Design review: a minibinder against a HEAT-repeat protein from Methanomicrobiaceae

The target is a PBS lyase HEAT domain protein repeat-containing protein from Methanomicrobiaceae, possibly one domain of a longer chain. HEAT repeats are pairs of helices that stack side by side into an extended array.

Target sequence: MCKSERIGLLIEGLYGPDKAERAKCIEELVECGKTAVIPLINLLDDDSWVIRYRAAEALGLIGDERALSALTGSLHDEKDHVRYMAAKGLGMFGQKESSISLLPLLRDKNEYVRRITAVSLGNIGVSSSAKAALETAVKIEKDSSALDAMKQALEKIS

The starting design is a minibinder of 84 residues that meets the target through two helices.

Starting design: MTIEEQQRRVAGRQRAVRRRVREVERELASYRRRIRALPGGARRERRRLRRLGNRADAELDWLEVAQEHLAGAARYLEAQRAAQ

This is the structural model for those sequences.
Amino acid sequence: MCKSERIGLLIEGLYGPDKAERAKCIEELVECGKTAVIPLINLLDDDSWVIRYRAAEALGLIGDERALSALTGSLHDEKDHVRYMAAKGLGMFGQKESSISLLPLLRDKNEYVRRITAVSLGNIGVSSSAKAALETAVKIEKDSSALDAMKQALEKIS
Amino acid sequence: MTIEEQQRRVAGRQRAVRRRVREVERELASYRRRIRALPGGARRERRRLRRLGNRADAELDWLEVAQEHLAGAARYLEAQRAAQ
């Protein structure tokens, strides 16, 4: 278990410019597990989209169910990076209830968000609403990579 | 738009992303050098440069997403072209 002071230092490391050092901080926060979850959830309201993005990443990797509601809220973030990471994280959790919250992101204005949403729906698994939404999305999708991901997700859940 | 036209557009985007990666990598390296060169006690400038570096690094993360996305598009379009 990690003390709050150490968690604070690791979170401060998420503000750093070095990917390798940031990755180590994320790994250590994941090892802290449950004790890091609430502090990281609070960062999902940070003024900086970079911090919100990194918090969503860490929470997705920790996989603690207490983050599920907060990550679902991040699906509505103004910044596409944050929506992307929240959708990715929810797909990693694999909770069937997250499927319904992800469906509107199949129409996200950002093609990377549409792609990762399809991947996450495929990972979560069978749902009649997800199948119907993907079938509709395939008919109108113009981005080749997102289209391919939607087709693959349909194969997974059919 | 034809599959070949889509392939050319994807290739163009891939080149643009590679150029942008190099630009951002140079920016990040510059911020790191400037941080190392700061005298002790320059806390405000150190914090400023760290913030800029963190933003540049987040952009590199996003460019990685773009590279993966475009690689997927290229594979998909080649499969579609081969099936014509």

The structures here are computed models, and whether each change helps or hurts binding is likewise a computed prediction that no experiment has checked.

In the starting model, the binder's second helix carries most of the interface. Near its beginning, Asn54 and Arg55 meet the target's Tyr15, Gly16 and Val50, while Asp57 and Asp61 form salt bridges with the target's basic residues Lys19, Arg22 and Arg54. In the middle, Trp62 lies against the target's Asp80, His81, Tyr84 and Tyr112, with Val65 beside it on the two tyrosines. Further along, His69 reaches the target's Asp143 and Ser145, and Tyr76 reaches Ser144, Asp148 and Lys151. The first helix adds polar contacts: Gln6 to the target's Ser144, Arg13 to its Glu111, and Arg32 to the backbone of its Pro17. This design is the first reference.

1. The first mutant has two substitutions in the second helix, threonine in place of Gly72 and lysine in place of Tyr76. It is much less likely to bind than the reference, by the model, and the starting design remains the reference. Before the change, Gly72 only grazes the target's Ser145, while Tyr76 lies against Ser144 and Asp148 and hydrogen-bonds to Lys151. The mutant's model is too uncertain to read new contacts from. One plausible factor is that lysine brings a positive charge towards the target's Lys151 and gives up an aromatic ring, but the two substitutions are not separated.

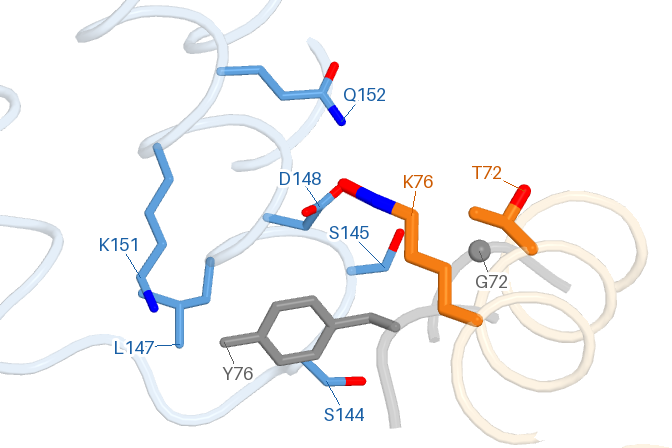
Lysine in place of Tyr76 and threonine in place of Gly72, with the old side chains in gray, the new ones in orange and the target's Ser144, Ser145, Asp148 and Lys151 among the residues in blue. These views use one predicted model apiece and draw its polar contacts as dashes; a bond that most other predictions lack is treated as absent in the text.

2. Next come threonine in place of Gln6 and leucine in place of Arg13, both in the first helix. Together they are expected to hurt binding badly, so the reference is unchanged. Gln6 loses its hydrogen bond to the target's Ser144, and Arg13 loses its salt bridge with the target's Glu111; neither replacement makes a lasting contact. Leucine has no charge to offer an acidic residue, which probably contributes. The binder's Asn54 and Asp61 also lose contacts with the target, so the effect is not confined to the two edited positions, and their shares cannot be told apart.

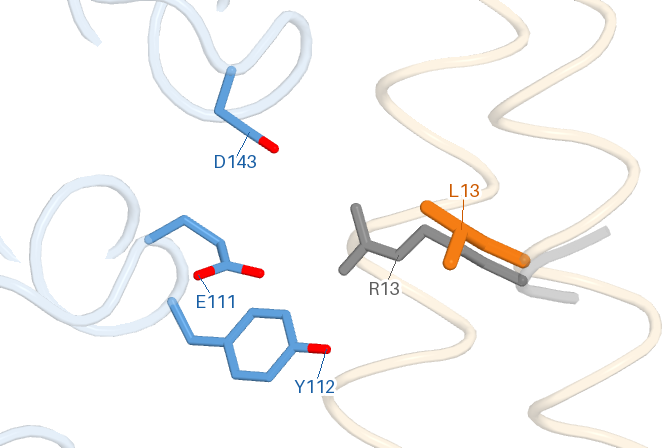
Leucine in place of Arg13, shown with the target's Glu111, Tyr112 and Asp143.

3. This mutant puts methionine in place of Arg32 in the first helix and phenylalanine in place of Gly72 in the second. The pair is expected to help, and both substitutions are carried into the new reference. Arg32 had hydrogen-bonded to the backbone of the target's Pro17; Met32 instead rests against Pro17 and Asp18. At position 72, a residue with no side chain gives way to a ring that lies on the target's Arg115. A likely reason is the added nonpolar surface at both places, though the credit cannot be divided between them.

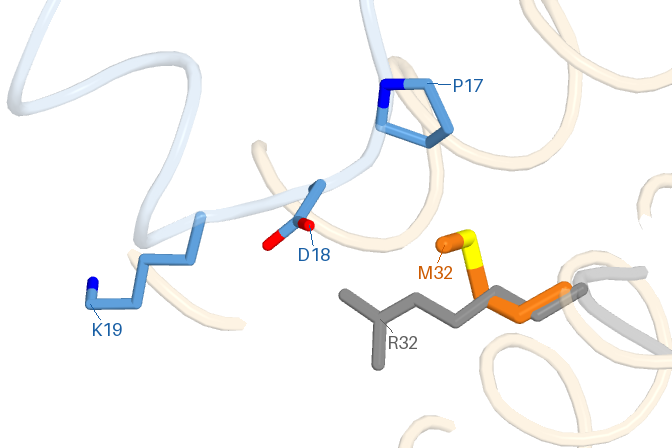
Methionine in place of Arg32, beside the target's Pro17, Asp18 and Lys19.

4. Tyrosine in place of Ile35, in the first helix, is combined with leucine in place of Ala66, in the second. By the model this mutant is far less likely to bind, and the reference stays put. Yet both new side chains touch the target: Tyr35 lies on Pro17, where Ile35 had only skimmed it, and Leu66 stays against Tyr112, as Ala66 did. The costs appear elsewhere, as the binder's Trp62 loses its contact with the target's Asp80 and His69 its packing on Arg115. Extra bulk may be shifting the helices, but which substitution is responsible remains open.

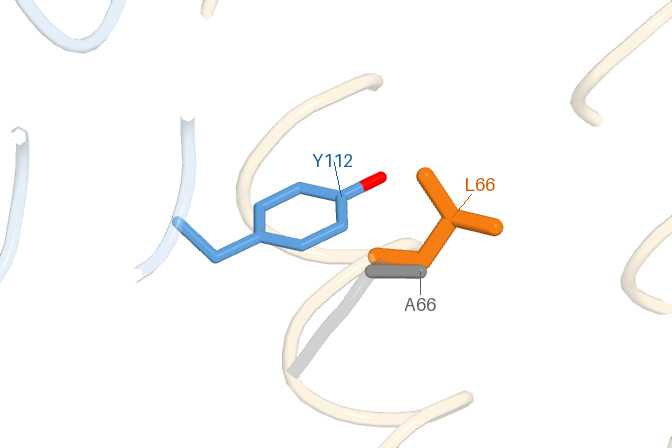
Leucine in place of Ala66, facing the target's Tyr112.

5. Histidine in place of Glu68, in the second helix, is a single substitution. It is expected to hurt severely, and the reference is kept. In the reference, Glu68 forms a salt bridge with the target's Arg115; His68 settles on nothing. The simplest inference is that a negative charge suits this spot beside a basic residue, and histidine does not supply one.

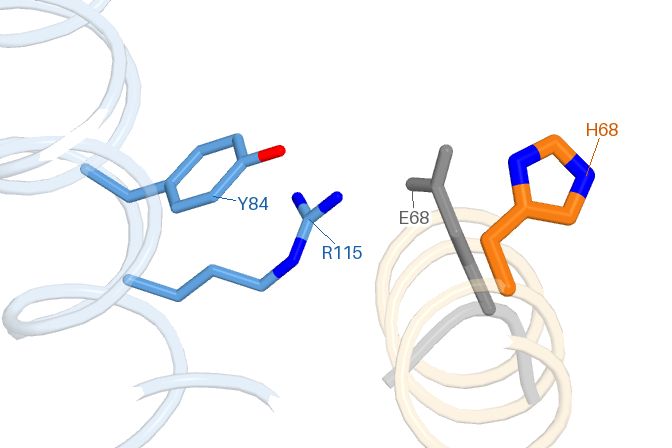
Histidine in place of Glu68, near the target's Tyr84 and Arg115.

6. Glycine in place of Ala66 returns to a position already seen, this time alone. The mutant is more likely to bind, by the model, and becomes the reference. The contact itself shrinks: Ala66 had rested on the target's Tyr112, and Gly66 merely brushes it. The binder's Arg55 now packs on the target's Val50. Tyr112 is a large residue, so having less side chain opposite it may relieve crowding. Glycine usually makes a helix more flexible, so the gain is not something to expect at other helix positions.

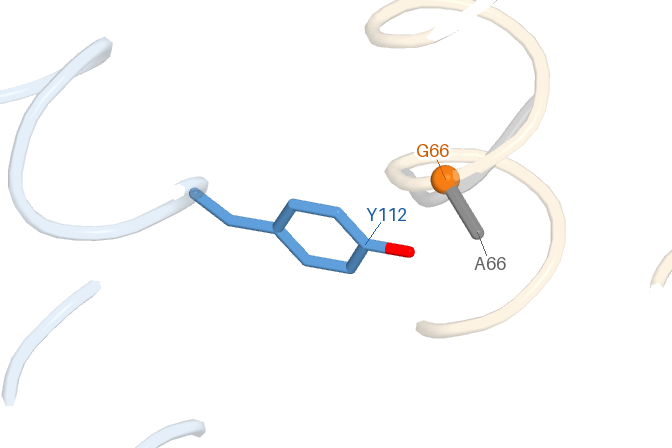
Glycine in place of Ala66, opposite the target's Tyr112.

7. Glutamate in place of Phe72 swaps a ring for an acid in the second helix. This is expected to hurt, clearly though not drastically, and Phe72 stays in the reference. Glu72 does gain a salt bridge with the target's Arg115, the residue Phe72 had packed on. It also sits close to the target's Asp148, and repulsion between the two negative charges may outweigh the new bridge. The binder's His69 loses a hydrogen bond to Arg115 as well.

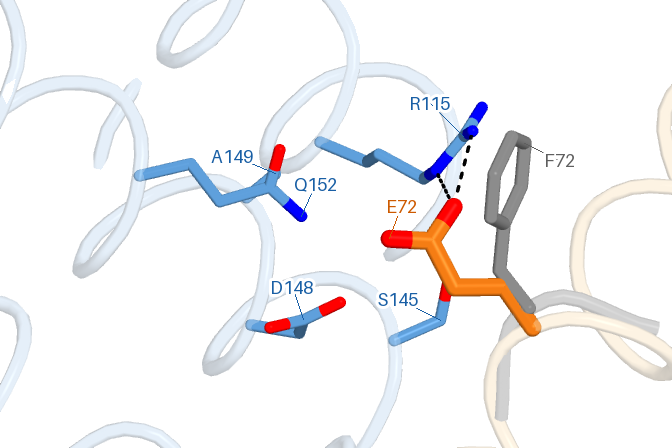
Glutamate in place of Phe72, among the target's Arg115, Ser145 and Asp148.

8. Two substitutions in the second helix follow: alanine in place of Asn54 and lysine in place of Glu64. The mutant is expected to help, and both changes join the reference. The contacts do not explain why. The Asn54 side chain had hydrogen-bonded to the backbone of the target's Leu14 and Tyr15 and to Arg54, whereas Ala54 has only light contact with Tyr15, Gly16, Pro17 and Val50. Position 64 has no lasting contact before or after. The salt bridge between the binder's Glu68 and the target's Arg115 also disappears, a caution against resting the whole case for Glu68 on that bridge.

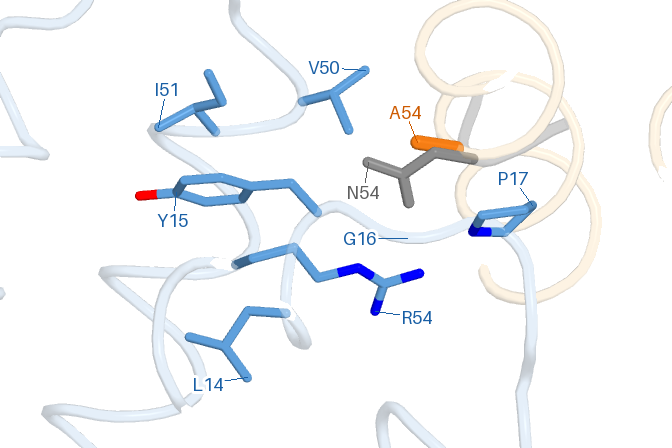
Alanine in place of Asn54, with the target's Tyr15, Gly16, Pro17, Val50 and Arg54 nearby.

9. Leucine in place of Trp62 is paired with glutamate in place of Phe72, both in the second helix. Binding is much less likely, by the model, and neither is kept. Leu62 still touches the target's His81, Tyr84 and Tyr112 and adds Tyr53, but it loses Asp80, and the neighboring Val65 comes away from both Tyr84 and Tyr112. Glu72 again lies near the target's Asp148, this time without a salt bridge to Arg115. Leucine is smaller than tryptophan and has no aromatic ring, which probably suits this tyrosine-rich patch less well, but the glutamate may account for part of the loss.

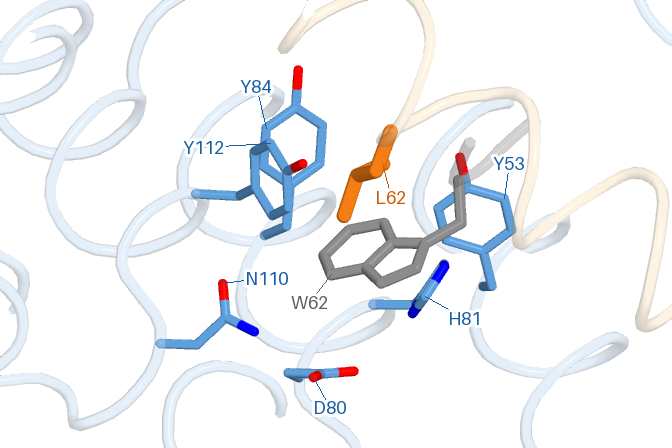
Leucine in place of Trp62, set against the target's Tyr53, Asp80, His81, Tyr84 and Tyr112.

10. Proline in place of Gly66 is a third variation at this position. It is expected to be very damaging, and Gly66 remains. Pro66 actually makes fuller contact with the target's Tyr112 than glycine does. Against that, Gln6 loses its hydrogen bond to the target's Ser144, Arg13 its salt bridge with Asp143, and Trp62 its packing on Asp80. Proline commonly disrupts helices, a likely reason for such distant losses.

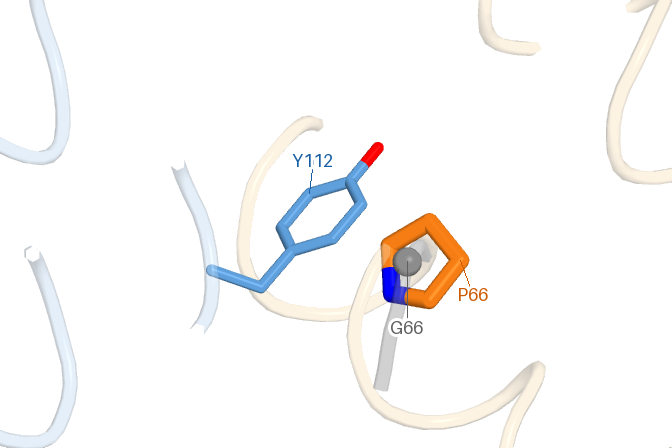
Proline in place of Gly66, next to the target's Tyr112.

11. Here tryptophan takes the place of Phe72 and threonine the place of Ala73, side by side in the second helix. The mutant is far less likely to bind, by the model, and the reference does not move. Trp72 leaves the target's Arg115 for Ser144, Ser145 and Asp148, with a hydrogen bond to Asp148. Thr73 has a looser hold on Ser145 than Ala73 had. In the first helix, Gln6 and Arg13 lose their contacts with the target's Ser144 and Asp143. Both new side chains are larger, so crowding is a reasonable guess, but this mutant cannot say at which position.

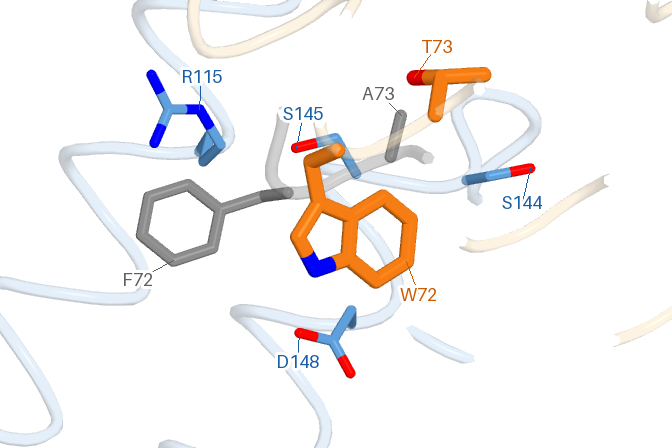
Tryptophan in place of Phe72 and threonine in place of Ala73, around the target's Arg115, Ser144, Ser145 and Asp148.

12. Isoleucine in place of Arg55 replaces a charged side chain with a nonpolar one near the start of the second helix. It is expected to make next to no difference, and the reference keeps Arg55. Either side chain packs on the target's Val50. Arg55 has no charged partner on the target in the model, which may be why its charge is not missed.

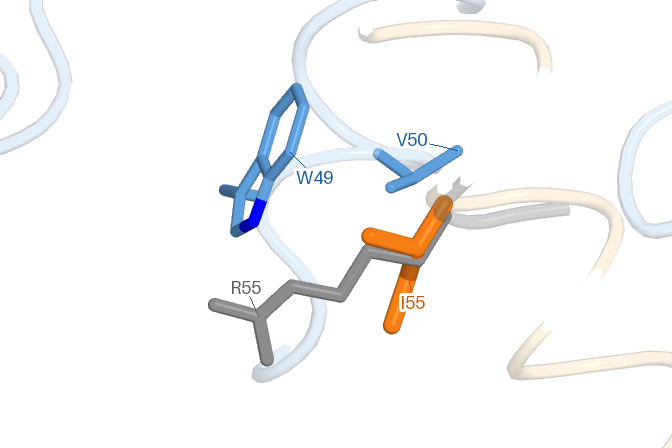
Isoleucine in place of Arg55, close to the target's Trp49 and Val50.

13. Histidine in place of Phe72 keeps a ring at this position but makes it smaller and more polar. By the model, the mutant is about as likely to bind as the reference, which is retained. His72 still packs on the target's Arg115 and adds a hydrogen bond to it. The shared packing may be what keeps the two level.

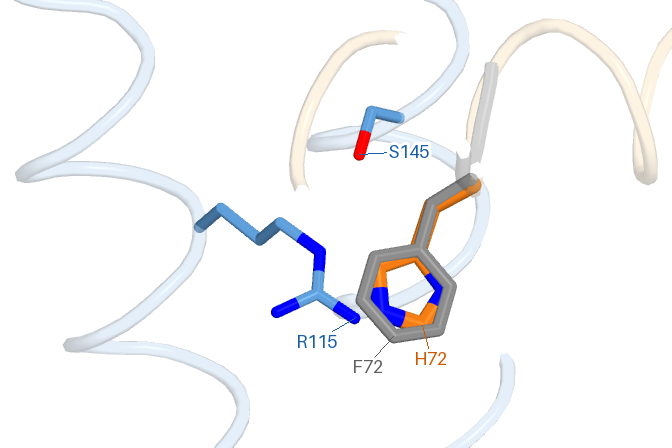
Histidine in place of Phe72, by the target's Arg115 and Ser145.

14. Valine in place of Ala73 is a small increase in size, made on its own. It is expected to hurt greatly, and Ala73 stays. Ala73 packs on the target's Ser145; Val73 has only glancing contact with Ser144 and Ser145. The first helix again loses Gln6's bond to Ser144 and Arg13's bridge to Asp143, and His69 no longer packs on Arg115. The likely inference is that there is little room here for anything larger than alanine.

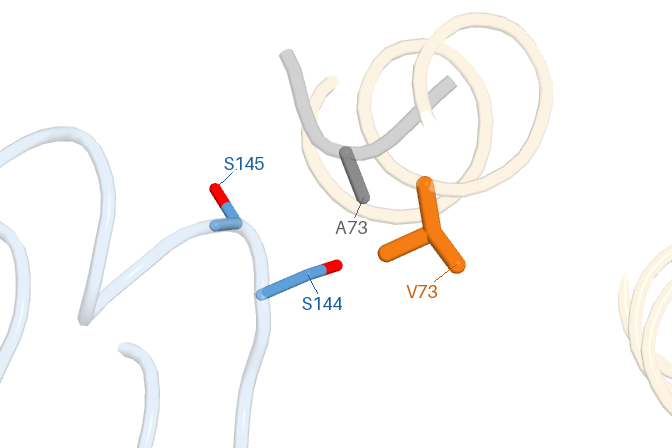
Valine in place of Ala73, against the target's Ser144 and Ser145.

15. Leucine in place of Ala54 is joined by tryptophan in place of Val65, both in the second helix. The pair is much less likely to bind, by the model, and the reference holds. Ala54 has light contact with the target's Tyr15, Gly16, Pro17 and Val50, and Val65 packs on Tyr84 and Tyr112. The mutant's model is not reliable enough to show what replaces those contacts. Both side chains grow, so excess bulk is a fair suspicion, with no way to say which matters more.

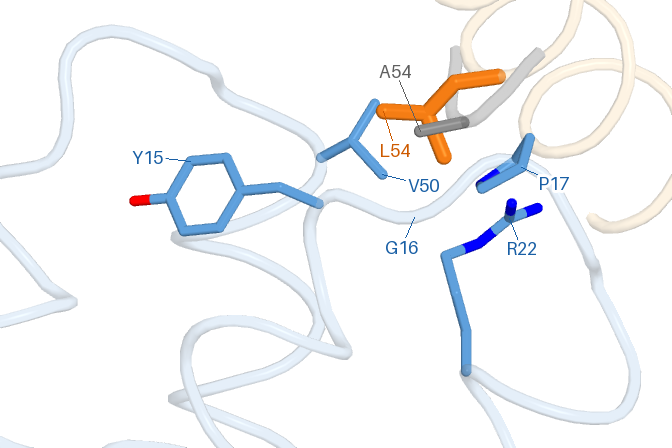
Leucine in place of Ala54, near the target's Tyr15, Gly16, Pro17, Arg22 and Val50.

16. Aspartate in place of Phe72 tries an acid that is shorter than glutamate. The predicted effect is negligible, and Phe72 is left in place. Asp72 exchanges packing on the target's Arg115 for a salt bridge with it. Unlike Glu72, it is not seen crowding the target's Asp148, and its shorter reach may be the reason.

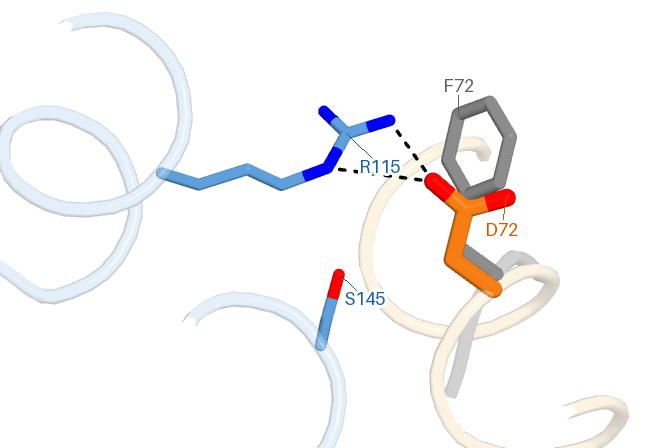
Aspartate in place of Phe72, beside the target's Arg115 and Ser145.

The overall best is therefore the reference set by the eighth mutant. It differs from the starting design by methionine at 32, alanine at 54, lysine at 64, glycine at 66 and phenylalanine at 72, and it is much more likely to bind than the start, by the model.

Final design: MTIEEQQRRVAGRQRAVRRRVREVERELASYMRRIRALPGGARRERRRLRRLGARADAELDWLKVGQEHLAFAARYLEAQRAAQ

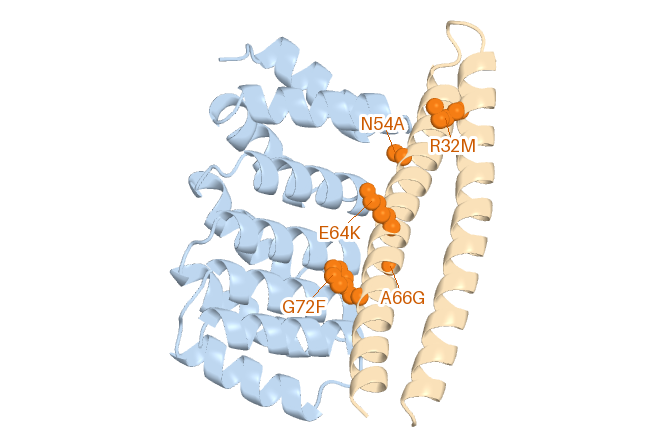
The whole final complex, with the target in pale blue, the binder in pale orange and the side chains that differ from the start as orange spheres.

What this target wants, as far as the predictions go, is a second helix that fits closely, with small residues where space is short. The center of the interface is Trp62 and Val65 against the target's Tyr84 and Tyr112. The predictions favor keeping both, though each was replaced only alongside another substitution. Asp57 and Asp61 suit the target's Arg22 and Arg54 by charge, and His69 joins several residues from Glu111 to Ser145; none of these three was tested.

Small side chains are favored at 66 and 73. Glycine is the best of those tried at 66, where proline fares very badly and leucine does so in company. Alanine is favored at 73, since valine alone is costly. Alanine at 54 is also a sensible choice, although it arrived together with Lys64.

Position 72 is more permissive: phenylalanine, histidine and aspartate come out level, all of them engaging the target's Arg115. Glutamate is best avoided there, with Asp148 close by. Position 55 accepts arginine or isoleucine against Val50. Glu68 is worth keeping, even though its bridge to Arg115 is absent from the final model.

In the first helix, an arginine at 13 suits the target's acidic Glu111 and Asp143, and Gln6 suits Ser144; they were only removed together. Methionine at 32 suits Pro17, with the caveat that it came in with Phe72. Near the far end of the second helix, Tyr76 is the safer choice over lysine beside the target's Lys151, though that swap, too, was never tried alone.